Designing an antibody against a Trm112 family protein

The target is a Trm112 family protein from an Acidimicrobiaceae bacterium: MALDTFLLELIEDPADHGVLRYVASRDVLYNPRTRQAYDVRDDIPVLLTSEVRAVDAAEHEEIMNDPSGRDTGRP

The starting binder is an antibody Fv: VH: QVQLQQSGAELVRPGTSVKVSCKASGYLFTDSAIEWIKQRPGQGLEWIGVIAIKYDKTNYNEKFRVKATLTADKSSSTAYMQLSSLTSDDSAVYFCARSNVRYWGQGTLVTVSA VL: DIVMTQAAPSVPVTPGESVSISCRSSKSIVDSNGIIQLFWFLQRPGQSPQVLIYRLSKLASGVPDRFSGSGSGTAFTLRISRVEAEDVGVYYCMQPLEVRKTFGSGTRLEIK

The predicted pose of the binder on its target:
């Protein structure tokens, strides 16, 4: 599963407008600055602050060290 | 189930315009992108462009930049492609798709005939 | 532009046997994570294309494991073992590495 290539170029955190770390294997768009993750469902990003979840230190390390992780925005 | 439902076949004259619709259901349309693909007999599949709905941003294959215009209506969950200045070369089946063309609509036949 | 080339316009196969379909890219289609961004589609007569394989070798949901994808560099192969009548159609490779997607010209699978 993967987000659309064009969407990945456009996505930013809805609150702080920074890049998110996308990890396809985990279906997540992660903000390492706030330690919050947005879901990806059916390859569609759920970029709603009301649906964000907190990420603990162990999951943070897993997300940040996943070799399939990619930051949003233009390459 | 994800579903993309396209409008019916069109028979149109050269020099006119046509608008094909693609109605989405069963997923978060506003947070998605809709892509359009042309298929002519003997020409294979050609990517036309994409619209990112939430951002109202488009990206076009340069070949189609003047020919095609992509729009969307969030309230009806419908994406549109308008083809202008039609010629016989525009006769094809046109598909909408999403998620890096992983999910496809059923196609819309456009026939341009004098 | 990344050009996708399928040199064979058709490939005959005897039912129950295996067949391979080739595709080449004009440039690298490896993303920044080292993943080869190659999709394979089947289009049966009168139908929309259906994804079989994504990211070179990952099987799409509901696709039988007799389909497999492989490759390296700019050369890629779709393998179909134990071919069945329902496998008839046109097979396309495609790259989504760039926003603009490009497709191979297609290879028709024909049952002998």
């Amino acid at each position: 599963m993967a987000l659309d290539t064009f969407l990945l170029e456009l996505i930013e955190d809805p609150a702080d407008h920074g890049v998110l770390r996308y990890v396809a294997s985990r279906d997540v768009l992660y903000n390492p600055r706030t330690r919050q993750a947005y879901d990806v469902r059916d390859d569609i990003p759920v970029l709603l602050t009301s649906e964000v979840r907190a990420v603990d230190a162990a999951e943070h390390e897993e997300i940040m060290n996943d070799p399939s992780g990619r930051d949003t925005g233009r390459p | 189930q994800v579903q993309l439902q396209q409008s019916g076949a069109e028979l149109v004259r050269p020099g006119t315009s046509v608008k094909v619709s693609c109605k989405a259901s069963g997923y978060l349309f506003t947070d998605s992108a809709i892509e359009w693909i042309k298929q002519r007999p003997g020409q294979g599949l050609e990517w036309i462009g994409v619209i990112a709905i939430k951002y109202d941003k488009t990206n076009y294959n340069e070949k189609f930049r003047v020919k095609a215009t992509l729009t969307a209506d969030k309230s009806s969950s419908t994406a549109y492609m308008q083809l202008s200045s039609l010629t016989s070369d525009d006769s094809a089946v046109y598909f909408c798709a999403r998620s890096n063309v992983r999910y496809w609509g059923q196609g819309t036949l456009v026939t341009v005939s004098a | 532009d990344i050009v996708m080339t399928q040199a064979a316009p058709s490939v005959p196969v005897t039912p129950g046997e295996s067949v391979s379909i080739s595709c080449r890219s004009s440039k690298s289609i490896v993303d920044s994570n080292g993943i080869i961004q190659l999709f394979w589609f089947l289009q049966r007569p009168g139908q929309s294309p259906q994804v079989l394989i994504y990211r070179l070798s990952k099987l799409a949901s509901g696709v039988p494991d007799r389909f497999s994808g492989s490759g390296s560099g700019t050369a890629f192969t779709l393998r179909i073992s134990r071919v069945e009548a329902e496998d008839v159609g046109v097979y396309y490779c495609m790259q989504p590495l760039e926003v603009r997607k490009t497709f191979g010209s297609g290879t028709r699978l024909e049952i002998k």

The site includes the target's N-terminus, a helical patch bearing Phe6, Leu7 and Leu10, and a loop running from acidic Asp42 and Asp43 through a nonpolar stretch, Ile44 to Leu48. Binder residues are marked HC (heavy chain) or LC (light chain), and unmarked residues are the target's. Numbering is sequential along each chain.

All structures and binding effects here are computed, not measured in a laboratory. Each round alters the parent, the best design so far.

Problem 1. True or false: with HC Ala33Val, the binder is predicted to bind less well than the parent.

Solution. False; it is predicted to bind better. Valine lies against Asp4 and Leu7, as alanine does, and its extra methyl groups probably fill the space more snugly. Hydrogen bonds to the target's first few residues also rearrange. The change is carried forward.

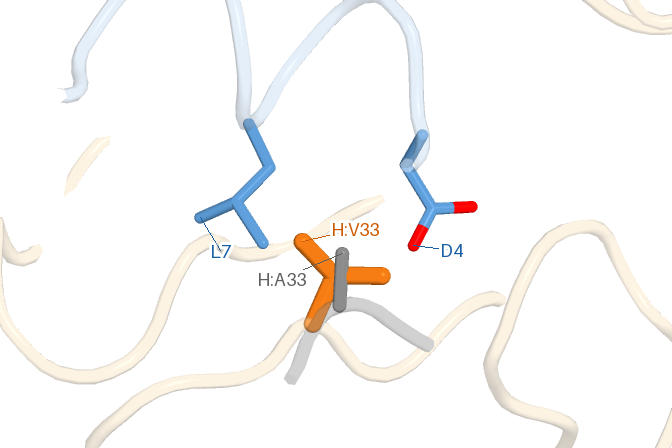
HC Ala33Val beside Asp4 and Leu7, with the old side chain gray, the new one orange and the target's residues blue. Each close-up shows one of several predicted models, with close polar atoms joined by dashes; a bond that most other predictions lack is treated as absent in the text.

Problem 2. Could you tell me whether HC Asn100Lys, LC Tyr54Lys and LC Val99Ser together improve affinity?

Solution. No, predicted affinity drops. HC Lys100 keeps the hydrogen bond to the Ala2 backbone but loses hold of Asp4. LC Lys54 only grazes Met1, where tyrosine sits firmly, and LC Ser99 gives up valine's close fit with Thr5 and Phe6. Lost nonpolar contact may contribute. The parent stays.

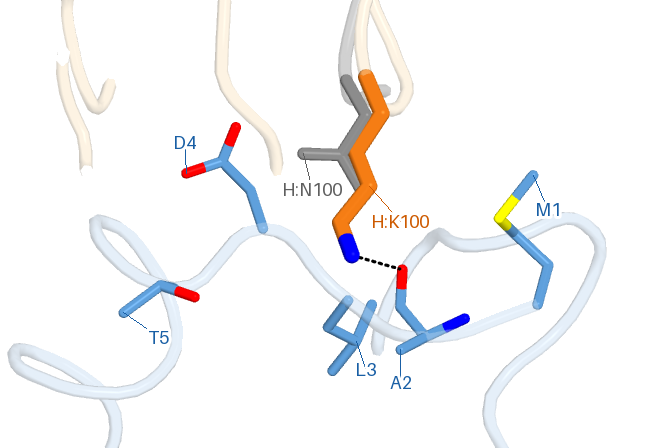
HC Asn100Lys with target residues Met1 to Thr5.

Problem 3. Should the combination of HC Asp31Phe, HC Lys57Arg and HC Arg102Lys be avoided?

Solution. No, it boosts predicted binding. Where aspartate hardly reaches the nonpolar loop, HC Phe31 settles against Pro45, Leu47 and Leu48. HC Arg57 retains contact with Phe6 and Leu10, while HC Lys102 stays on Met1 but lacks arginine's salt bridges to Asp42 and Asp43 in this model. The new ring is a plausible cause, though this round cannot isolate it. All three changes are kept.

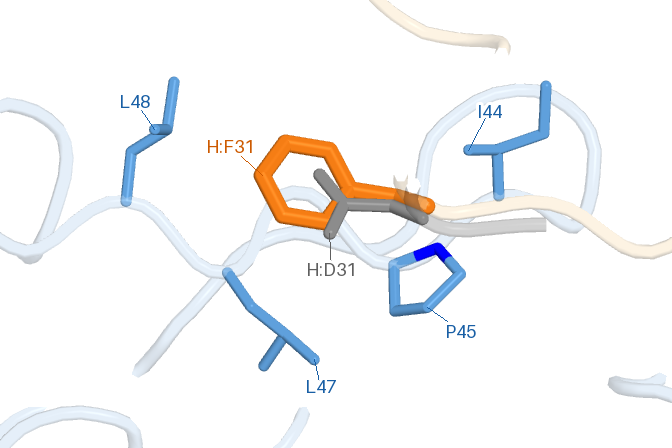
HC Asp31Phe with Ile44, Pro45, Leu47 and Leu48.

Problem 4. True or false: HC Tyr27Gln, HC Tyr103Thr and LC Lys101His together weaken predicted binding.

Solution. True. HC Gln27 loses tyrosine's faint contacts, HC Thr103 loses the hydrogen bond and packing with Asp42, and LC His101 loses the salt bridge to Asp4. Depriving these aspartates of partners probably costs something. The parent stays.

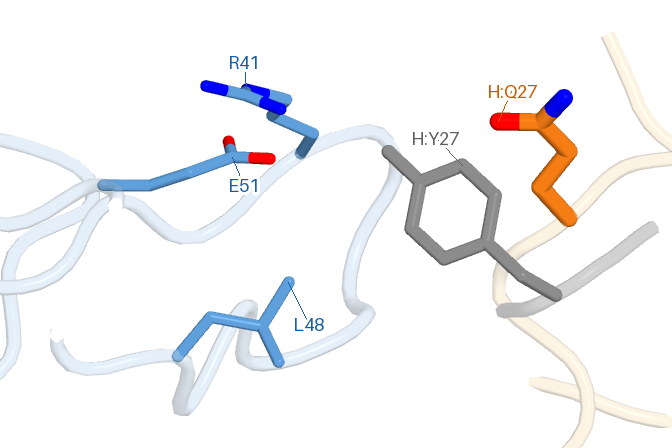
HC Tyr27Gln with Arg41, Leu48 and Glu51.

Problem 5. Does HC Lys54Tyr improve affinity for the target?

Solution. No, computed affinity is about steady. Neither side chain makes lasting contact with the target, which may explain the indifference, although HC Arg57 slips off Phe6. The change is not kept.

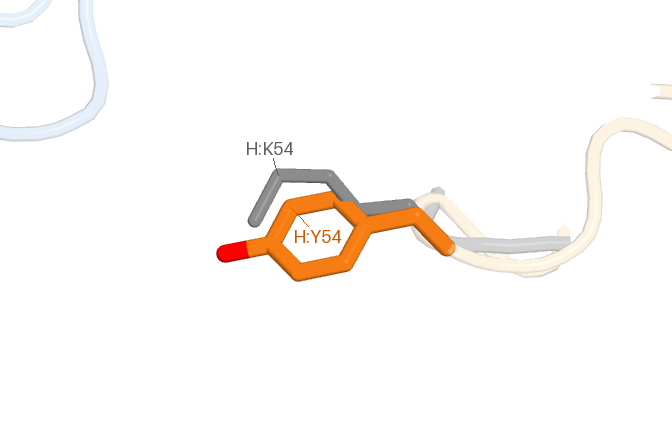
HC Lys54Tyr, with no target residue near enough to draw.

Problem 6. Should a designer avoid combining HC Ser32Arg, HC Arg57Gly and LC Phe39Leu?

Solution. Yes, predicted binding drops sharply. HC Arg32 trades serine's contact with Ile44 for salt bridges to Asp4 and Asp43, but the binder shifts, and HC Phe31 leaves Pro45, Leu47 and Leu48 for Ile44. HC Gly57 has no side chain to cover Phe6 and Leu10, and LC Leu39 loses Met1. The new charge pairs apparently cannot compensate, and the parent stays.

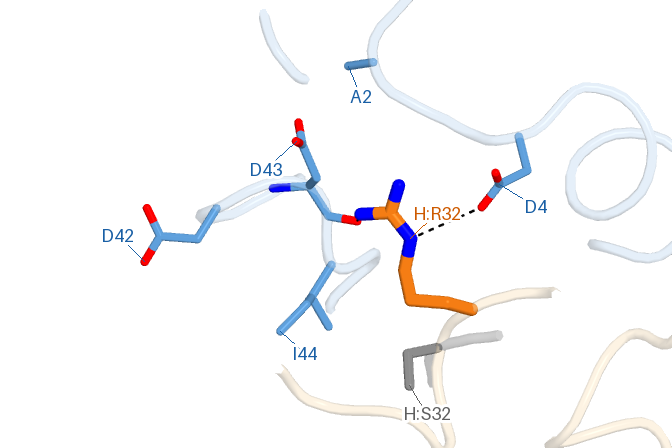
HC Ser32Arg with Ala2, Asp4, Asp42, Asp43 and Ile44.

Problem 7. True or false: with HC Phe31Ile, the binder no longer binds as well as the parent.

Solution. True; it is predicted to bind far less well. Isoleucine meets Ile44 and Pro45 but gives up Leu47 and Leu48. Being nonpolar seems insufficient: a shorter side chain, branched next to the backbone, may fit this loop poorly. HC Phe31 remains.

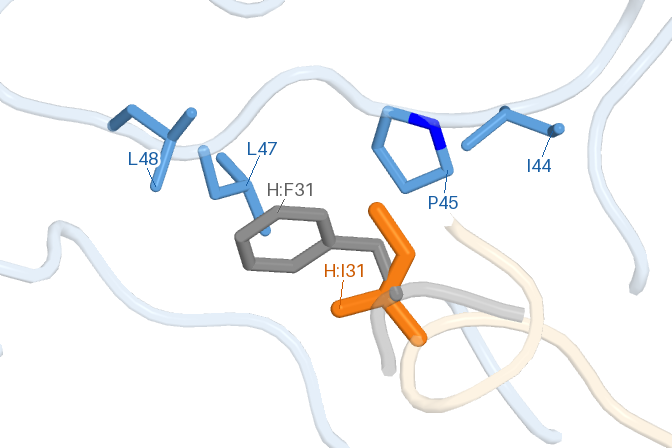
HC Phe31Ile with Ile44, Pro45, Leu47 and Leu48.

Problem 8. Can you say whether HC Tyr27Arg, HC Tyr103Phe and LC Asn33Phe together improve affinity?

Solution. No, modelled affinity falls. HC Arg27 gains a salt bridge to Glu51 but approaches the positive Arg41. HC Phe103, lacking the hydroxyl, loses Asp42. LC Phe33 spreads over Ser68, Gly69 and Arg70 at the expense of a hydrogen bond to the Ser68 backbone. The blame cannot be apportioned, and the parent stays.

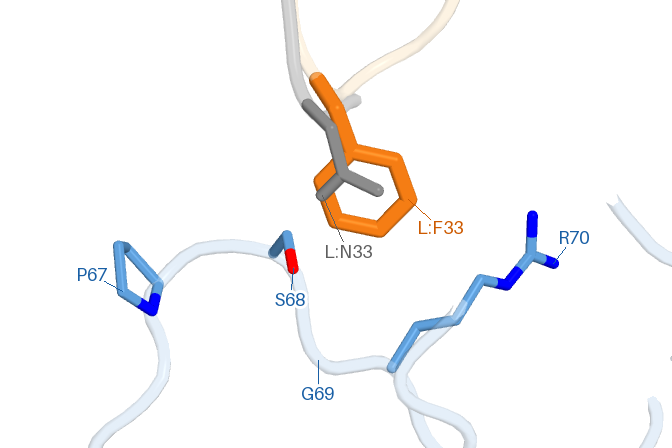
LC Asn33Phe with Pro67, Ser68, Gly69 and Arg70.

Problem 9. Should the set HC Phe31Trp, HC Tyr55Phe and HC Asn100Pro be avoided?

Solution. Yes, predicted binding declines. HC Trp31 keeps Pro45 and Leu47 but loses Leu48, while HC Phe55 adds Leu7 to its contact with Leu10. HC Pro100 rests against Met1 and Asp43 but cannot donate asparagine's hydrogen bond to the Ala2 backbone. The losses seem to outweigh the gains. The parent stays.

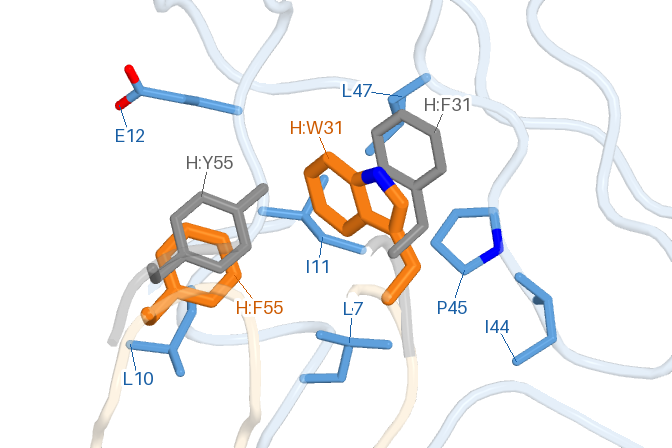
HC Phe31Trp and HC Tyr55Phe with target residues including Leu7, Leu10, Pro45 and Leu47.

Problem 10. True or false: with HC Tyr55Lys, HC Arg57Met and LC Pro96Ala, predicted binding falls below the parent's.

Solution. True, by a wide margin. HC Lys55 exchanges tyrosine's packing against Leu10 for a hydrogen bond to that residue's backbone and a salt bridge to Glu12. HC Met57 keeps Leu10 but loses Phe6. LC Ala96, like proline, only skims Thr5, yet the neighbouring LC Leu97 loses its backbone hydrogen bond there. Poorer coverage of the helix is a likely contributor. The parent stays.

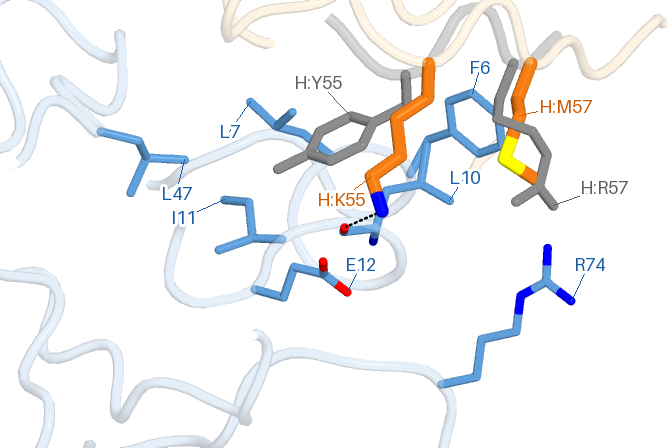
HC Tyr55Lys and HC Arg57Met with target residues including Phe6, Leu10 and Glu12.

Problem 11. Do HC Leu28Ile, HC Phe31Leu and LC Asn33Leu together improve affinity?

Solution. No, predicted affinity is roughly unchanged. HC Ile28 leaves Ile44 and just brushes Leu48. HC Leu31 swaps Pro45 and Leu47 for Ile44 while retaining Leu48, and LC Leu33 stays against Ser68 without the hydrogen bond. Leucine may suit HC position 31 better than isoleucine does, though the accompanying changes blur the comparison. None is kept.

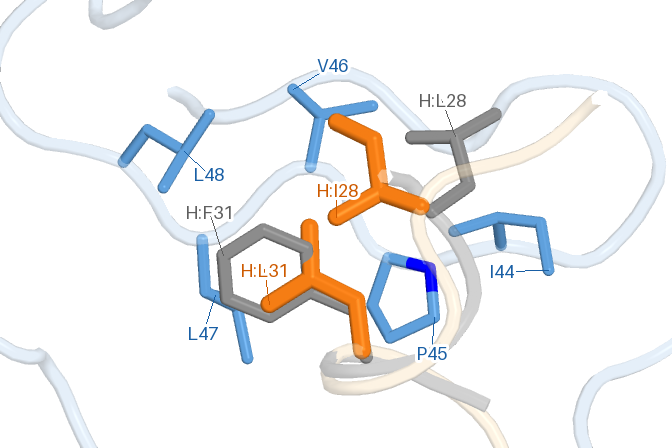
HC Phe31Leu and HC Leu28Ile with target residues Ile44 to Leu48.

Problem 12. Should HC Phe31Asp be avoided?

Solution. Yes, computed binding drops. Restoring the starting aspartate replaces the ring's fit against Pro45, Leu47 and Leu48 with glancing contacts. This isolates one change from round 3 and supports a contribution from HC Phe31, which remains. The contacts do not explain why isoleucine costs more than aspartate.

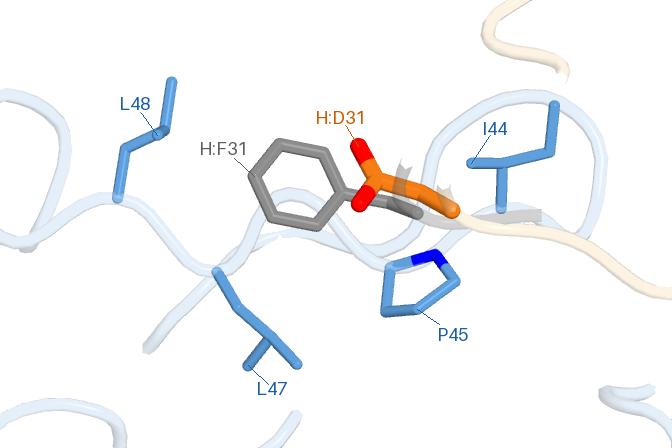
HC Phe31Asp with Ile44, Pro45, Leu47 and Leu48.

Problem 13. True or false: with LC Arg55Lys, the binder holds the target less well than the parent does.

Solution. False; it is expected to bind better. Arginine has no persistent target contact, and lysine only lightly meets Met1 and Ala2, too little to explain the gain. The change is carried forward.

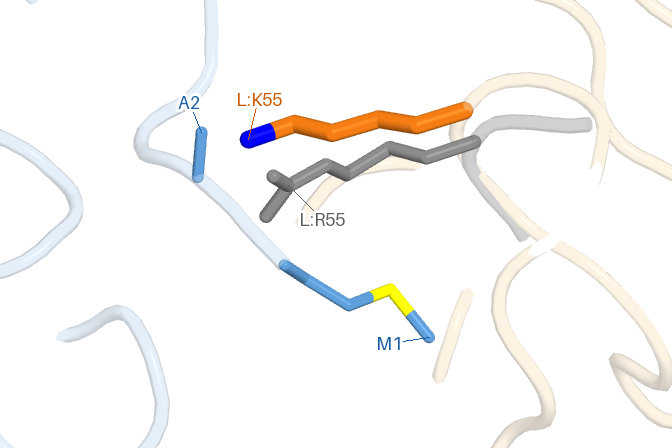
LC Arg55Lys with Met1 and Ala2.

Problem 14. Could you tell me whether HC Arg98His improves affinity?

Solution. No, predicted affinity drops. Arginine forms a salt bridge with Asp42, donates a hydrogen bond to its backbone and lies along Ile44. Histidine keeps only a faint touch on Ile44, probably because it is shorter and mostly uncharged. The parent stays.

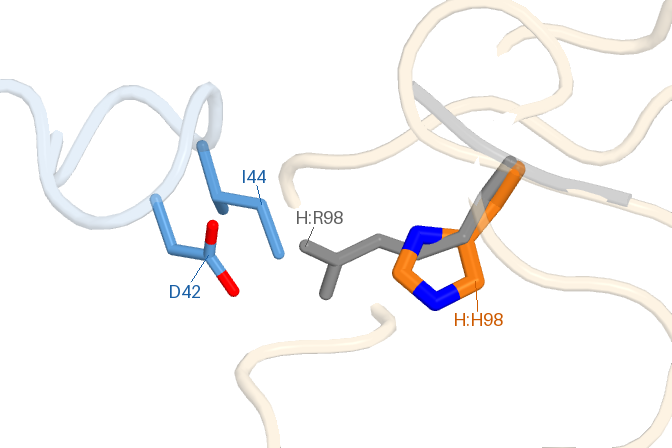
HC Arg98His with Asp42 and Ile44.

Problem 15. Should LC Leu56Ala be avoided?

Solution. Not necessarily; it is predicted to be about neutral. Neither residue engages the target consistently, so trimming the side chain presumably removes little of use. The change is not kept.

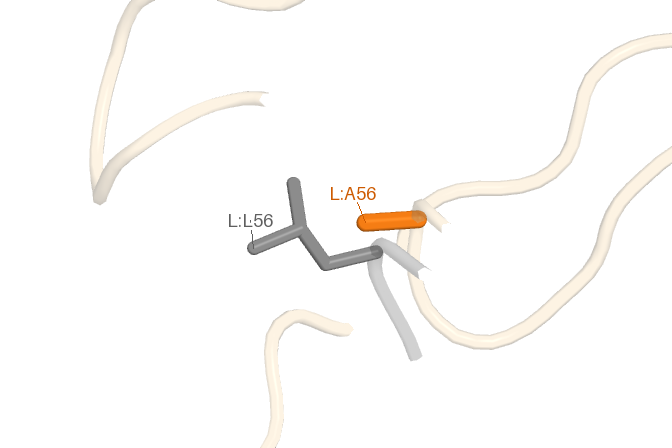
LC Leu56Ala, with no target residue close enough to show.

The best design comes from round 13 and carries HC Asp31Phe, HC Ala33Val, HC Lys57Arg, HC Arg102Lys and LC Arg55Lys. It is predicted to bind far better than the start, with a confidently modelled interface.

Its sequence is: VH: QVQLQQSGAELVRPGTSVKVSCKASGYLFTFSVIEWIKQRPGQGLEWIGVIAIKYDRTNYNEKFRVKATLTADKSSSTAYMQLSSLTSDDSAVYFCARSNVKYWGQGTLVTVSA VL: DIVMTQAAPSVPVTPGESVSISCRSSKSIVDSNGIIQLFWFLQRPGQSPQVLIYKLSKLASGVPDRFSGSGSGTAFTLRISRVEAEDVGVYYCMQPLEVRKTFGSGTRLEIK

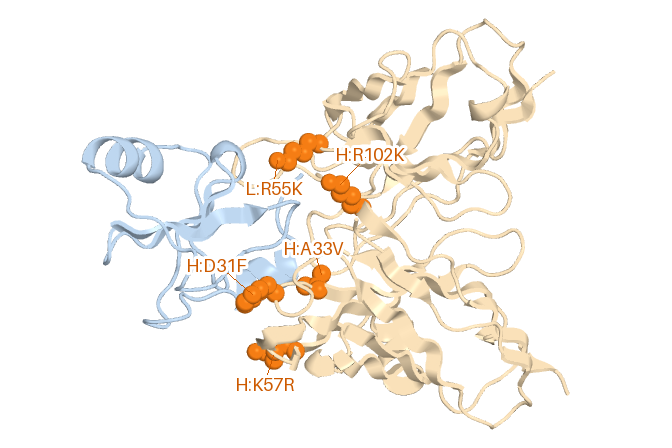
The final complex, with the target pale blue, the binder pale orange and side chains that differ from the start as orange spheres.

Against this target, the predictions most directly favor phenylalanine at HC 31 to cover Pro45, Leu47 and Leu48, valine at HC 33 beside Asp4 and Leu7, and a long, positive arginine at HC 98 for Asp42. They also prefer lysine to arginine at LC 55, for unclear reasons.

Combined changes suggest, less certainly, keeping Phe6 and Leu10 covered with an aromatic ring at HC 55, arginine at HC 57 and valine at LC 99. They likewise favor aromatic LC Phe39 and LC Tyr54 around Met1, and the hydrogen bond donors HC Asn100 and HC Tyr103 for Ala2 and Asp42. The predictions discourage isoleucine or aspartate at HC 31, histidine at HC 98, and combinations that gain salt bridges while surrendering contact with the nonpolar loop or helix.